Interviewer: What is the starting design, and how does it sit on its target?
The target is a carboxylate–amine ligase, or possibly one domain of it: MKYKLFRSPGDLDKAVRKHELVAVETGKNIDDVADALIRAVRDDLAEMPEYAHCETAAYAPEPVQEHRRVRRYQYEMMGVVYPQYAEKNILIDYGVIEEAE
The binder is a nanobody, numbered sequentially along its chain: QVQLVESGGGSVQAGGSLRLSCAASGSTSNVILYGWYRQAPGKQRELVAAIDDIDYTNYADFVKGRFTISRDNAKNTVYLQMNSLKPEDTAVYYCKARKPIRRRSPDVYEYWGQGTQVTVSS

Folding the sequences together gives this model.
């Protein structure tokens, strides 16, 4: 199975909200690639210039509910940036597309 | 409720090494991120290193490979190995933990230790 990780920007703007491919992982199932996807989210957050030295977190992939799919993601992930001197955490949404090899 | 106790601080000559420990106790099972911070006199507190629950690590640029964060899950302890110490590393070093306020929340509780002094002499 191939798992494609996409970044989906936090605020909704239909004209500019394009998902961006961040990583491709290969494994038997989602659990086999979960840690690799978490690392990929963490790496993507670390590459954001304004937050390169902030603490970050990433949550493991969870299945997207079938009735809520808009972009055909099978799984969703969440990244969080903890700015040192800002009052609000920054939430970055990610989607995962599962494809047969 | 998470309690953090730092140890291992002290005085060393420039070029020396120290290992800091942060012992965590209480409701630690859902802690997602541990970090080391430092604060020198007259400066703001700054991130030194962080480690998450899958051992993904981050370092401040000033570390430049001299420090290594690690953890021992059996002992519920986080370490900062500090090598090639410089007088500029003189500060109080603090351990921090982040715990989600609920499952998969972007919002967290923050817990701080009391700090341990590190002094590096020329």
């Amino acid at each position: 199975m191939k798992y494609k990780l996409f970044r989906s920007p936090g605020d909704l703007d239909k004209a500019v909200r394009k998902h961006e491919l961040v990583a491709v992982e290969t494994g038997k199932n989602i659990d086999d690639v979960a840690d690799a996807l978490i690392r990929a989210v963490r790496d993507d957050l670390a590459e954001m210039p304004e937050y390169a030295h902030c603490e970050t977190a990433a949550y493991a992939p969870e299945p997207v509910q079938e009735h809520r799919r808009v972009r055909r993601y099978q799984y969703e992930m969440m990244g969080v940036v903890y700015p040192q001197y800002a009052e609000k955490n920054i939430l970055i949404d990610y989607g995962v597309i599962e494809e047969a090899e | 409720q998470v309690q953090l106790v730092e140890s291992g601080g002290g005085s060393v000559q420039a070029g020396g090494s120290l290992r800091l420990s942060c012992a965590a106790s209480g409701s630690t099972s859902n802690v997602i991120l541990y970090g080391w911070y430092r604060q020198a006199p007259g400066k703001q507190r700054e991130l030194v290193a962080a480690i998450d629950d899958i051992d993904y690590t981050n370092y401040a640029d000033f570390v430049k490979g001299r420090f290594t964060i690690s953890r021992d899950n059996a002992k519920n302890t986080v370490y900062l190995q500090m090598n090639s110490l410089k007088p500029e590393d003189t500060a109080v070093y603090y351990c921090k933990a982040r715990k989600p306020i609920r499952r998969r929340s972007p919002d967290v509780y923050e817990y701080w230790g009391q700090g341990t002094q590190v002094t590096v002499s020329s």

Designer: Its CDR2 loop lies against a target helix carrying R39, R42 and D43. CDR3 reaches over the target's Y59, E62, Y82 and N89, and residues from CDR1, CDR3 and the framework gather around the target's E55. All structures and binding changes here are computed, not measured. Each trial is compared with the best design so far, the parent sequence.

Interviewer: Will the target be bound less tightly after P106->E in the binder's CDR3?

Designer: No, about equally tightly, the model predicts, so the parent sequence stays. Proline rests on the target's M78, V80 and L91. Glutamate gives up M78 and L91, keeps V80 and leans on N89. The backbone hydrogen bond to N89 survives, which may explain the tolerance.

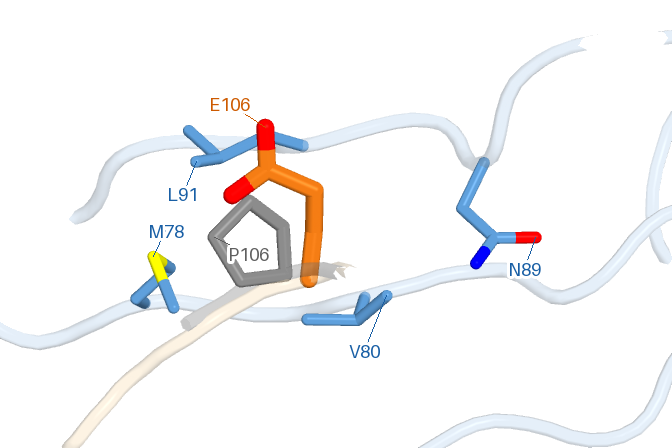
P106->E beside the target's M78, V80, N89 and L91, with the old side chain gray, the new one orange and target residues blue. The close-ups each come from a single predicted structure, whose polar contacts are dashed; some don't hold up in repeat predictions, and the text doesn't count them.

Interviewer: Which direction does the affinity move with V108->F, also in CDR3?

Designer: Sharply downward, in the prediction. Both side chains lie against the target's Y82, so the contacts don't explain the drop. The ring may be too bulky for this spot.

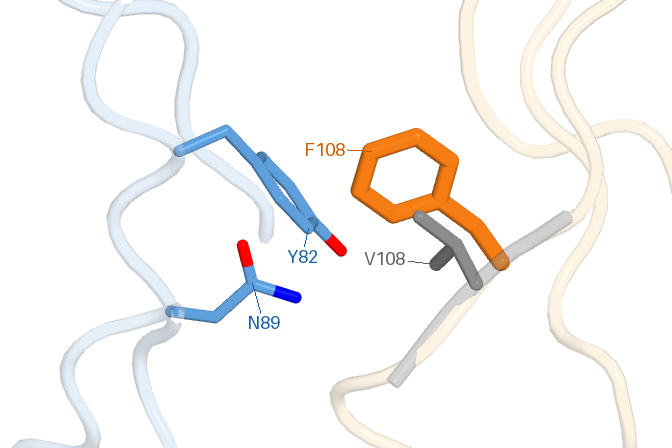
V108->F with the target's Y82 and N89.

Interviewer: Will D52->T and Y59->E, both in the binder's CDR2, let it engage the target more strongly?

Designer: No, far less strongly by prediction, and the model cannot place the binder reliably. D52 forms a salt bridge with the target's R42, which neutral threonine cannot do. The binder's Y59 has no steady contact to lose, so I suspect the missing bridge, though the mutations aren't tested separately.

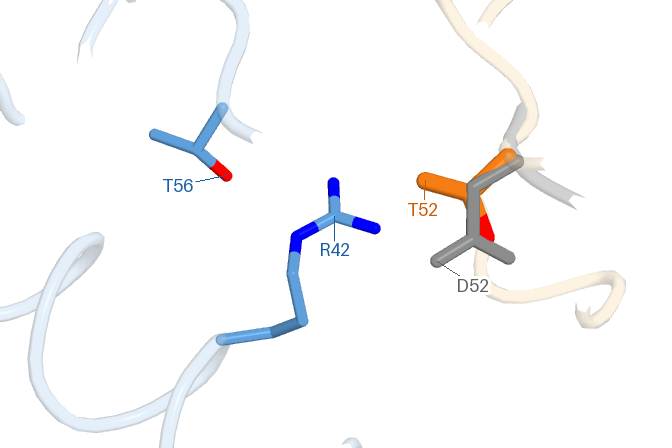
D52->T, laid onto the parent's pose, with the target's R42 and T56.

Interviewer: What's the likely effect of R98->S with R103->H in CDR3?

Designer: Likely a loss in binding. R98 pairs with the target's E55 and lies against its Y82, while R103 pairs with its E62. The shorter serine and histidine only graze those glutamates. New hydrogen bonds, from the binder's P106 backbone to Y82 and its D107 to N89, apparently don't make up for the lost salt bridges.

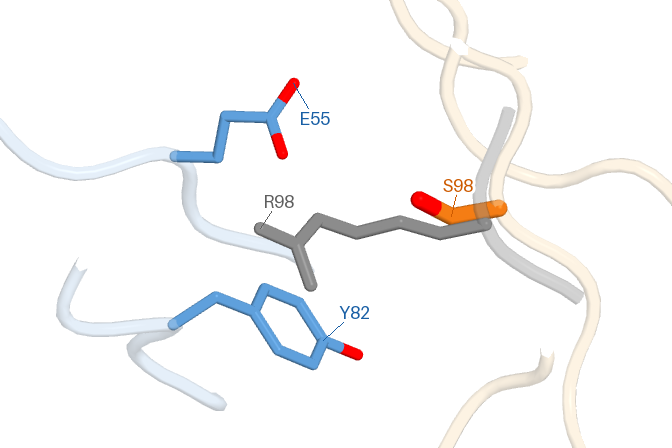
R98->S with the target's E55 and Y82.

Interviewer: True or false: with I54->F in CDR2, the binder no longer binds as well as the parent sequence.

Designer: True, it is predicted to bind far less well, and no dependable pose emerges. Isoleucine nestles against D35, I38 and R39 on the target helix. Phenylalanine is also hydrophobic, so the trouble is probably the shape of its broad, rigid ring.

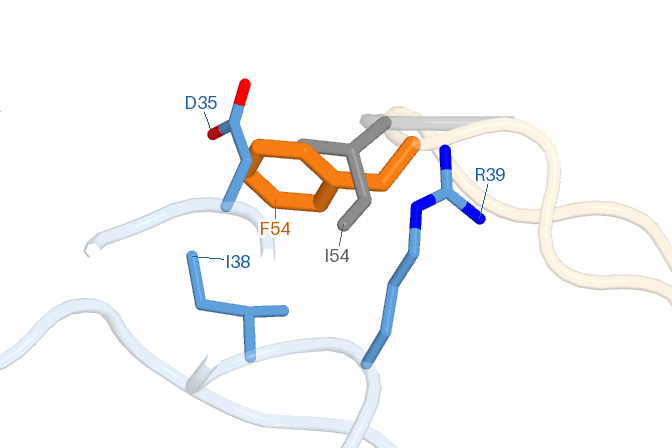
I54->F with the target's D35, I38 and R39.

Interviewer: Will the target be bound less tightly after L33->I in CDR1 and R104->Y in CDR3?

Designer: Yes, less tightly, according to the model. Residue 33 keeps the target's Y82 but trades E55 for A57. At 104, tyrosine still touches the target's Y59 and E62 and adds M78, but lacks arginine's salt bridge to E62 and hydrogen bond to the A60 backbone. Those polar losses are a plausible cause, though either mutation could contribute.

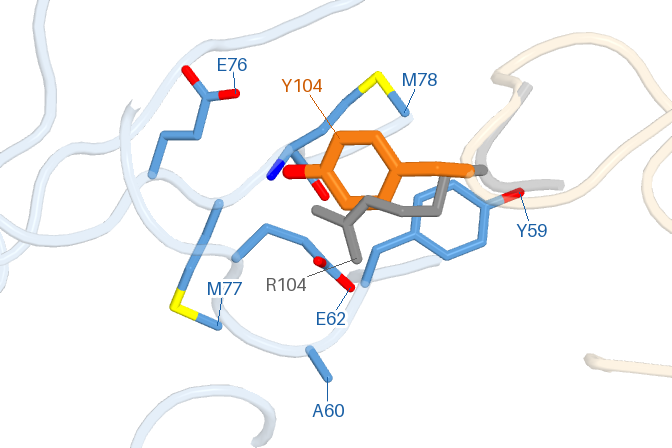
R104->Y with the target's Y59, A60, E62 and M78.

Interviewer: Which direction does the affinity move with P106->G in CDR3?

Designer: The computed affinity falls steeply, and the binding pose becomes uncertain. Glycine has no side chain to cover the target's M78, V80 and L91, and it makes the backbone more flexible. Since glutamate is tolerated here, the position seems to need a side chain, though not necessarily proline's ring.

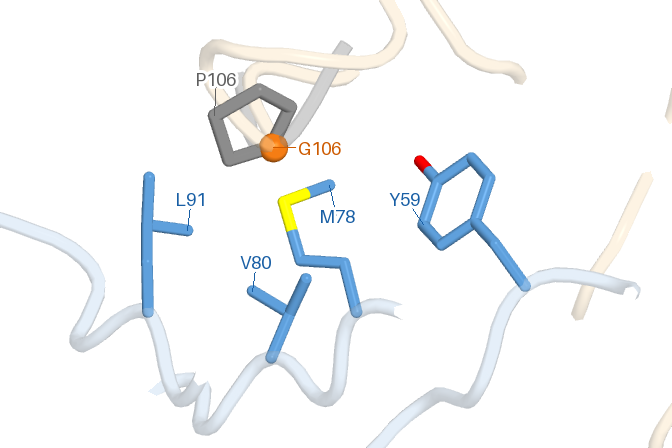
P106->G with the target's M78, V80 and L91.

Interviewer: Will P106->V and D107->E in CDR3 let the binder engage the target more strongly?

Designer: Yes, more strongly in the prediction, and this becomes the parent sequence. Valine keeps the backbone hydrogen bond to the target's N89 and sits against N89 and L91, leaving M78 and V80. Residue 107 only brushes N89, before and after. The contacts offer no clear reason for the gain, and neither mutation can take sole credit.

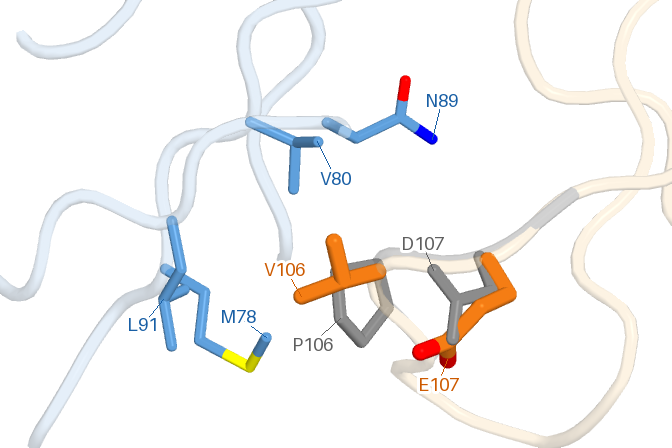
P106->V and D107->E with the target's M78, V80, N89 and L91.

Interviewer: What's the likely effect of D52->V with D55->N in CDR2?

Designer: Likely a large loss in binding, with no trustworthy pose. The binder's D55 hardly reaches the target's R39, whereas D52 holds the salt bridge to R42. Both mutations remove negative charge near these arginines, and I'd guess the bridge matters more.

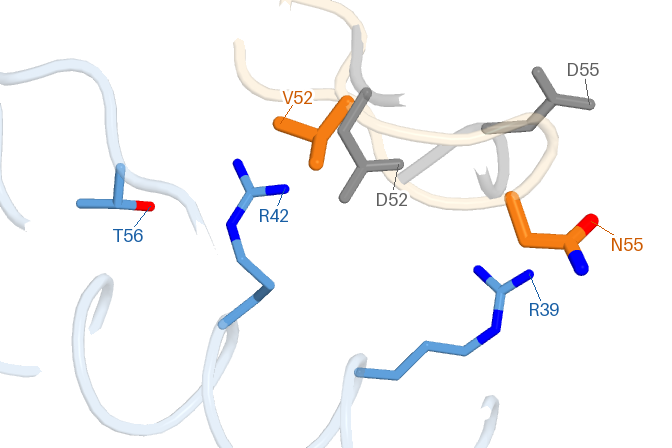
D52->V and D55->N, laid onto the parent's pose, with the target's R39, R42 and T56.

Interviewer: True or false: with G35->T in CDR1 and D53->R in CDR2, the binder no longer binds as well as the parent sequence.

Designer: False; it is predicted to bind better, and both mutations carry forward. Glycine scarcely touches the target's E55, but threonine rests against it and offers a hydrogen bond from its hydroxyl. Residue 53 makes no steady contact in either form. Elsewhere, the binder's I32 settles on the target's Y59, and its I54 loses a backbone hydrogen bond to R39. Threonine is the more obvious explanation, but it isn't tested alone.

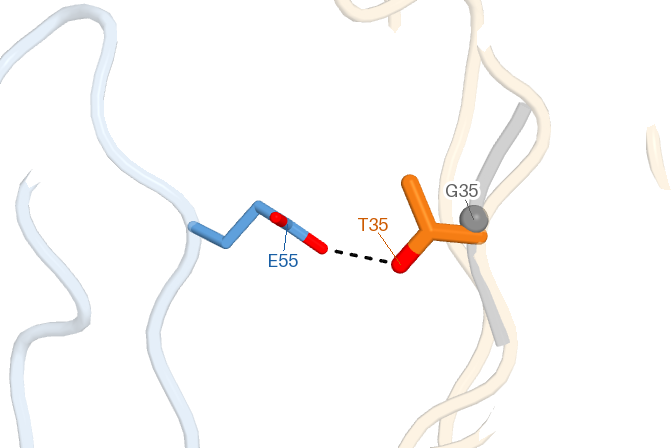
G35->T with the target's E55.

Interviewer: Will the target be bound less tightly after I54->K in CDR2 and R104->I in CDR3?

Designer: Yes, far less tightly by prediction, and the model finds no convincing placement. Lysine puts a charge where isoleucine meets the target's I38, near the positive R39. Isoleucine at 104 can supply neither arginine's salt bridge to the target's E62 nor its hydrogen bond to A60. Either could be costly.

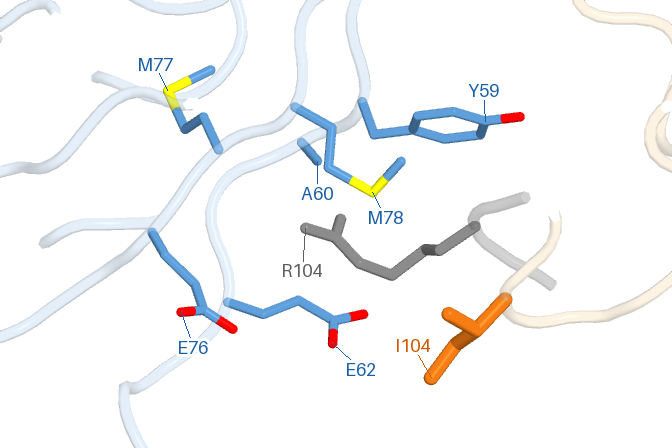
R104->I, laid onto the parent's pose, with the target's Y59, A60, E62 and M78.

Interviewer: Which direction does the affinity move with R98->Y and P100->I in CDR3?

Designer: A long way downward, the model says, again without a reliable pose. Tyrosine cannot replace R98's salt bridge to the target's E55. P100 lies on the target's Y59 in the parent sequence, and removing its ring may also reshape the loop. I can't separate the two effects.

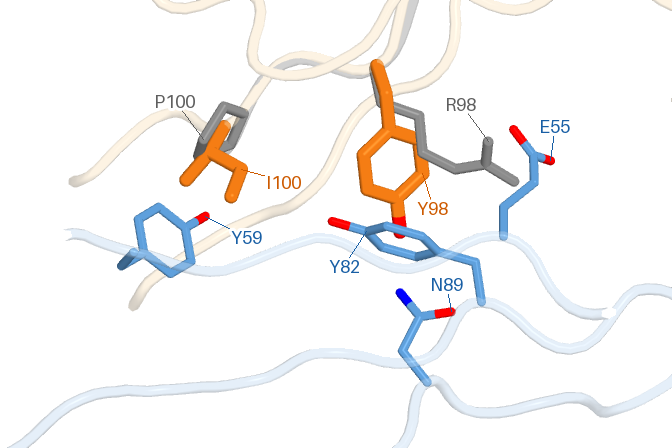
R98->Y and P100->I, laid onto the parent's pose, with the target's E55, Y59 and Y82.

Interviewer: Will S105->R in CDR3 let the binder engage the target more strongly?

Designer: No, less strongly, as modelled. Arginine keeps serine's backbone hydrogen bond to the target's Y59, lies against that residue and adds a salt bridge to E62. But the binder's R104 loses its hold on Y59 and A60, and its L33 leaves Y82. The new side chain seems to displace a neighbor that is already well placed.

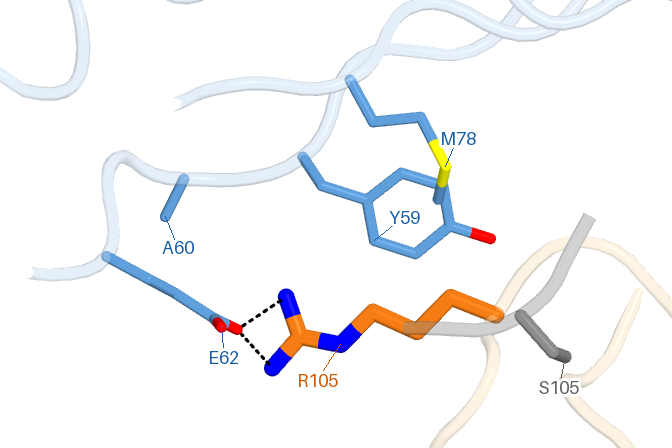
S105->R with the target's Y59, A60, E62 and M78.

Interviewer: What's the likely effect of V108->T in CDR3?

Designer: Likely a gain in binding, and it joins the parent sequence. Threonine has nearly valine's shape and still rests on the target's Y82. Next door, the binder's E107 gains a hydrogen bond to N89, although its L33 slips off Y82. Together with the phenylalanine result, this suggests the site suits a compact side chain, with the hydroxyl perhaps helping the loop settle.

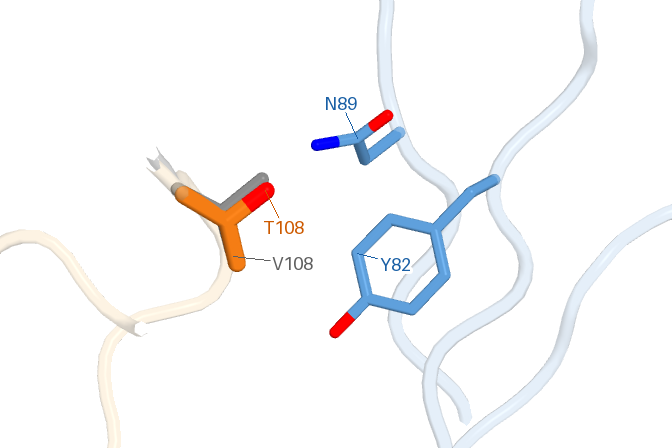
V108->T with the target's Y82 and N89.

Interviewer: True or false: with D52->L and I54->F in CDR2, the binder no longer binds as well as the parent sequence.

Designer: True, its predicted binding is much weaker. Leucine touches the target's R42 and A57 but forms no salt bridge, and phenylalanine keeps D35 while losing I38. The binder's N58 also loses its hydrogen bond to R42, and its Y56 packs less against D43. I54->F fares badly alone in an earlier parent, so leucine's share is unclear.

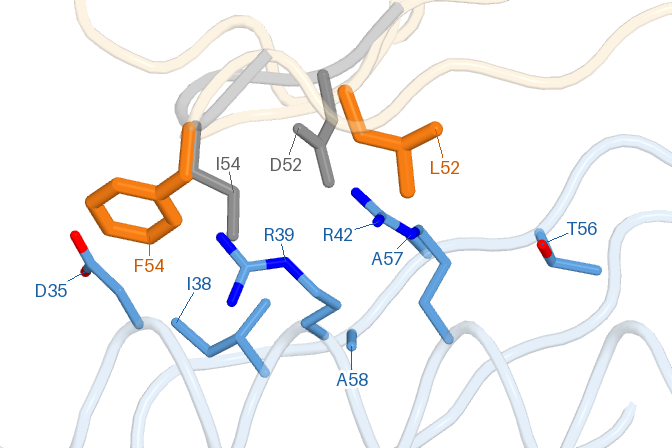
D52->L and I54->F with the target's D35, I38, R42 and A57.

Interviewer: Will the target be bound less tightly after T35->H in CDR1 and D52->K in CDR2?

Designer: Yes, much less tightly in the prediction, with no settled pose. Histidine is bulkier than the threonine that hydrogen-bonds to the target's E55. Lysine replaces the acid paired with the target's R42 with a positive charge, which probably repels it. Both may contribute.

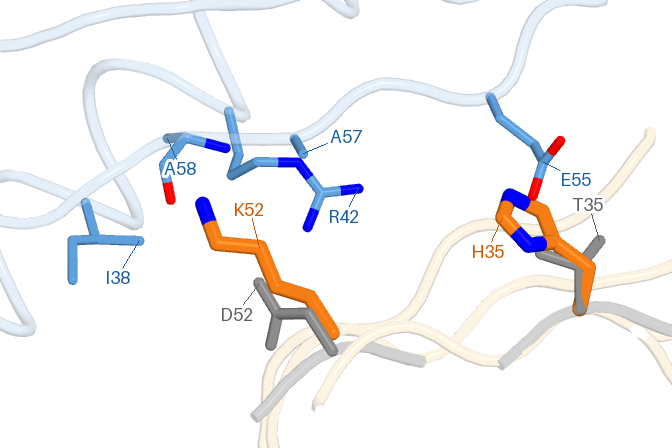
T35->H and D52->K, laid onto the parent's pose, with the target's R42 and E55.

Interviewer: Which direction does the affinity move with Y56->E in CDR2?

Designer: Downward, by the model's estimate. Tyrosine spans the target's R39, R42 and D43 and hydrogen-bonds to D43. Glutamate still touches both arginines, but loses that bond and brings a negative charge close to D43. That repulsion probably outweighs the extra packing the binder's D52 gains on R42.

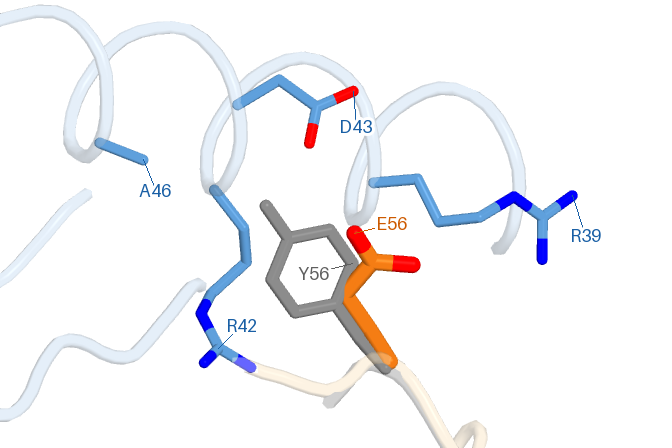
Y56->E with the target's R39, R42, D43 and A46.

Interviewer: Which design comes out best overall?

Designer: The one carrying G35->T, D53->R, P106->V, D107->E and V108->T. It is predicted to bind far better than the start, with a confidently modelled interface.
Its sequence is: QVQLVESGGGSVQAGGSLRLSCAASGSTSNVILYTWYRQAPGKQRELVAAIDRIDYTNYADFVKGRFTISRDNAKNTVYLQMNSLKPEDTAVYYCKARKPIRRRSVETYEYWGQGTQVTVSS

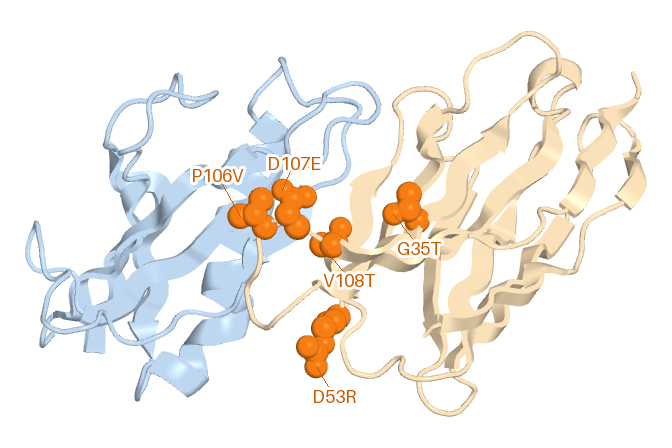
The whole final complex, with the target pale blue, the binder pale orange and the side chains that differ from the start as orange spheres.

Interviewer: What does this target want from a binder?

Designer: The predictions favor matching its charges closely. The target's E55 takes salt bridges from the binder's K96 and R98 and hydrogen bonds from T35 and Y37, while its E62 pairs with R103 and R104. Against the helix, they favor an acid at binder position 52 for R42, isoleucine at 54 for I38, and tyrosine at 56 for D43. Every variant replacing D52, R98 or R104 fares worse, though always alongside a second mutation.

Near the target's Y82, N89 and L91, the model prefers compact branched side chains, valine at 106 and threonine at 108, with E107 reaching N89. It disfavors phenylalanine at 54 or 108, glycine at 106, an acid at 56, and an arginine at 105 whose new salt bridge comes at the expense of existing contacts.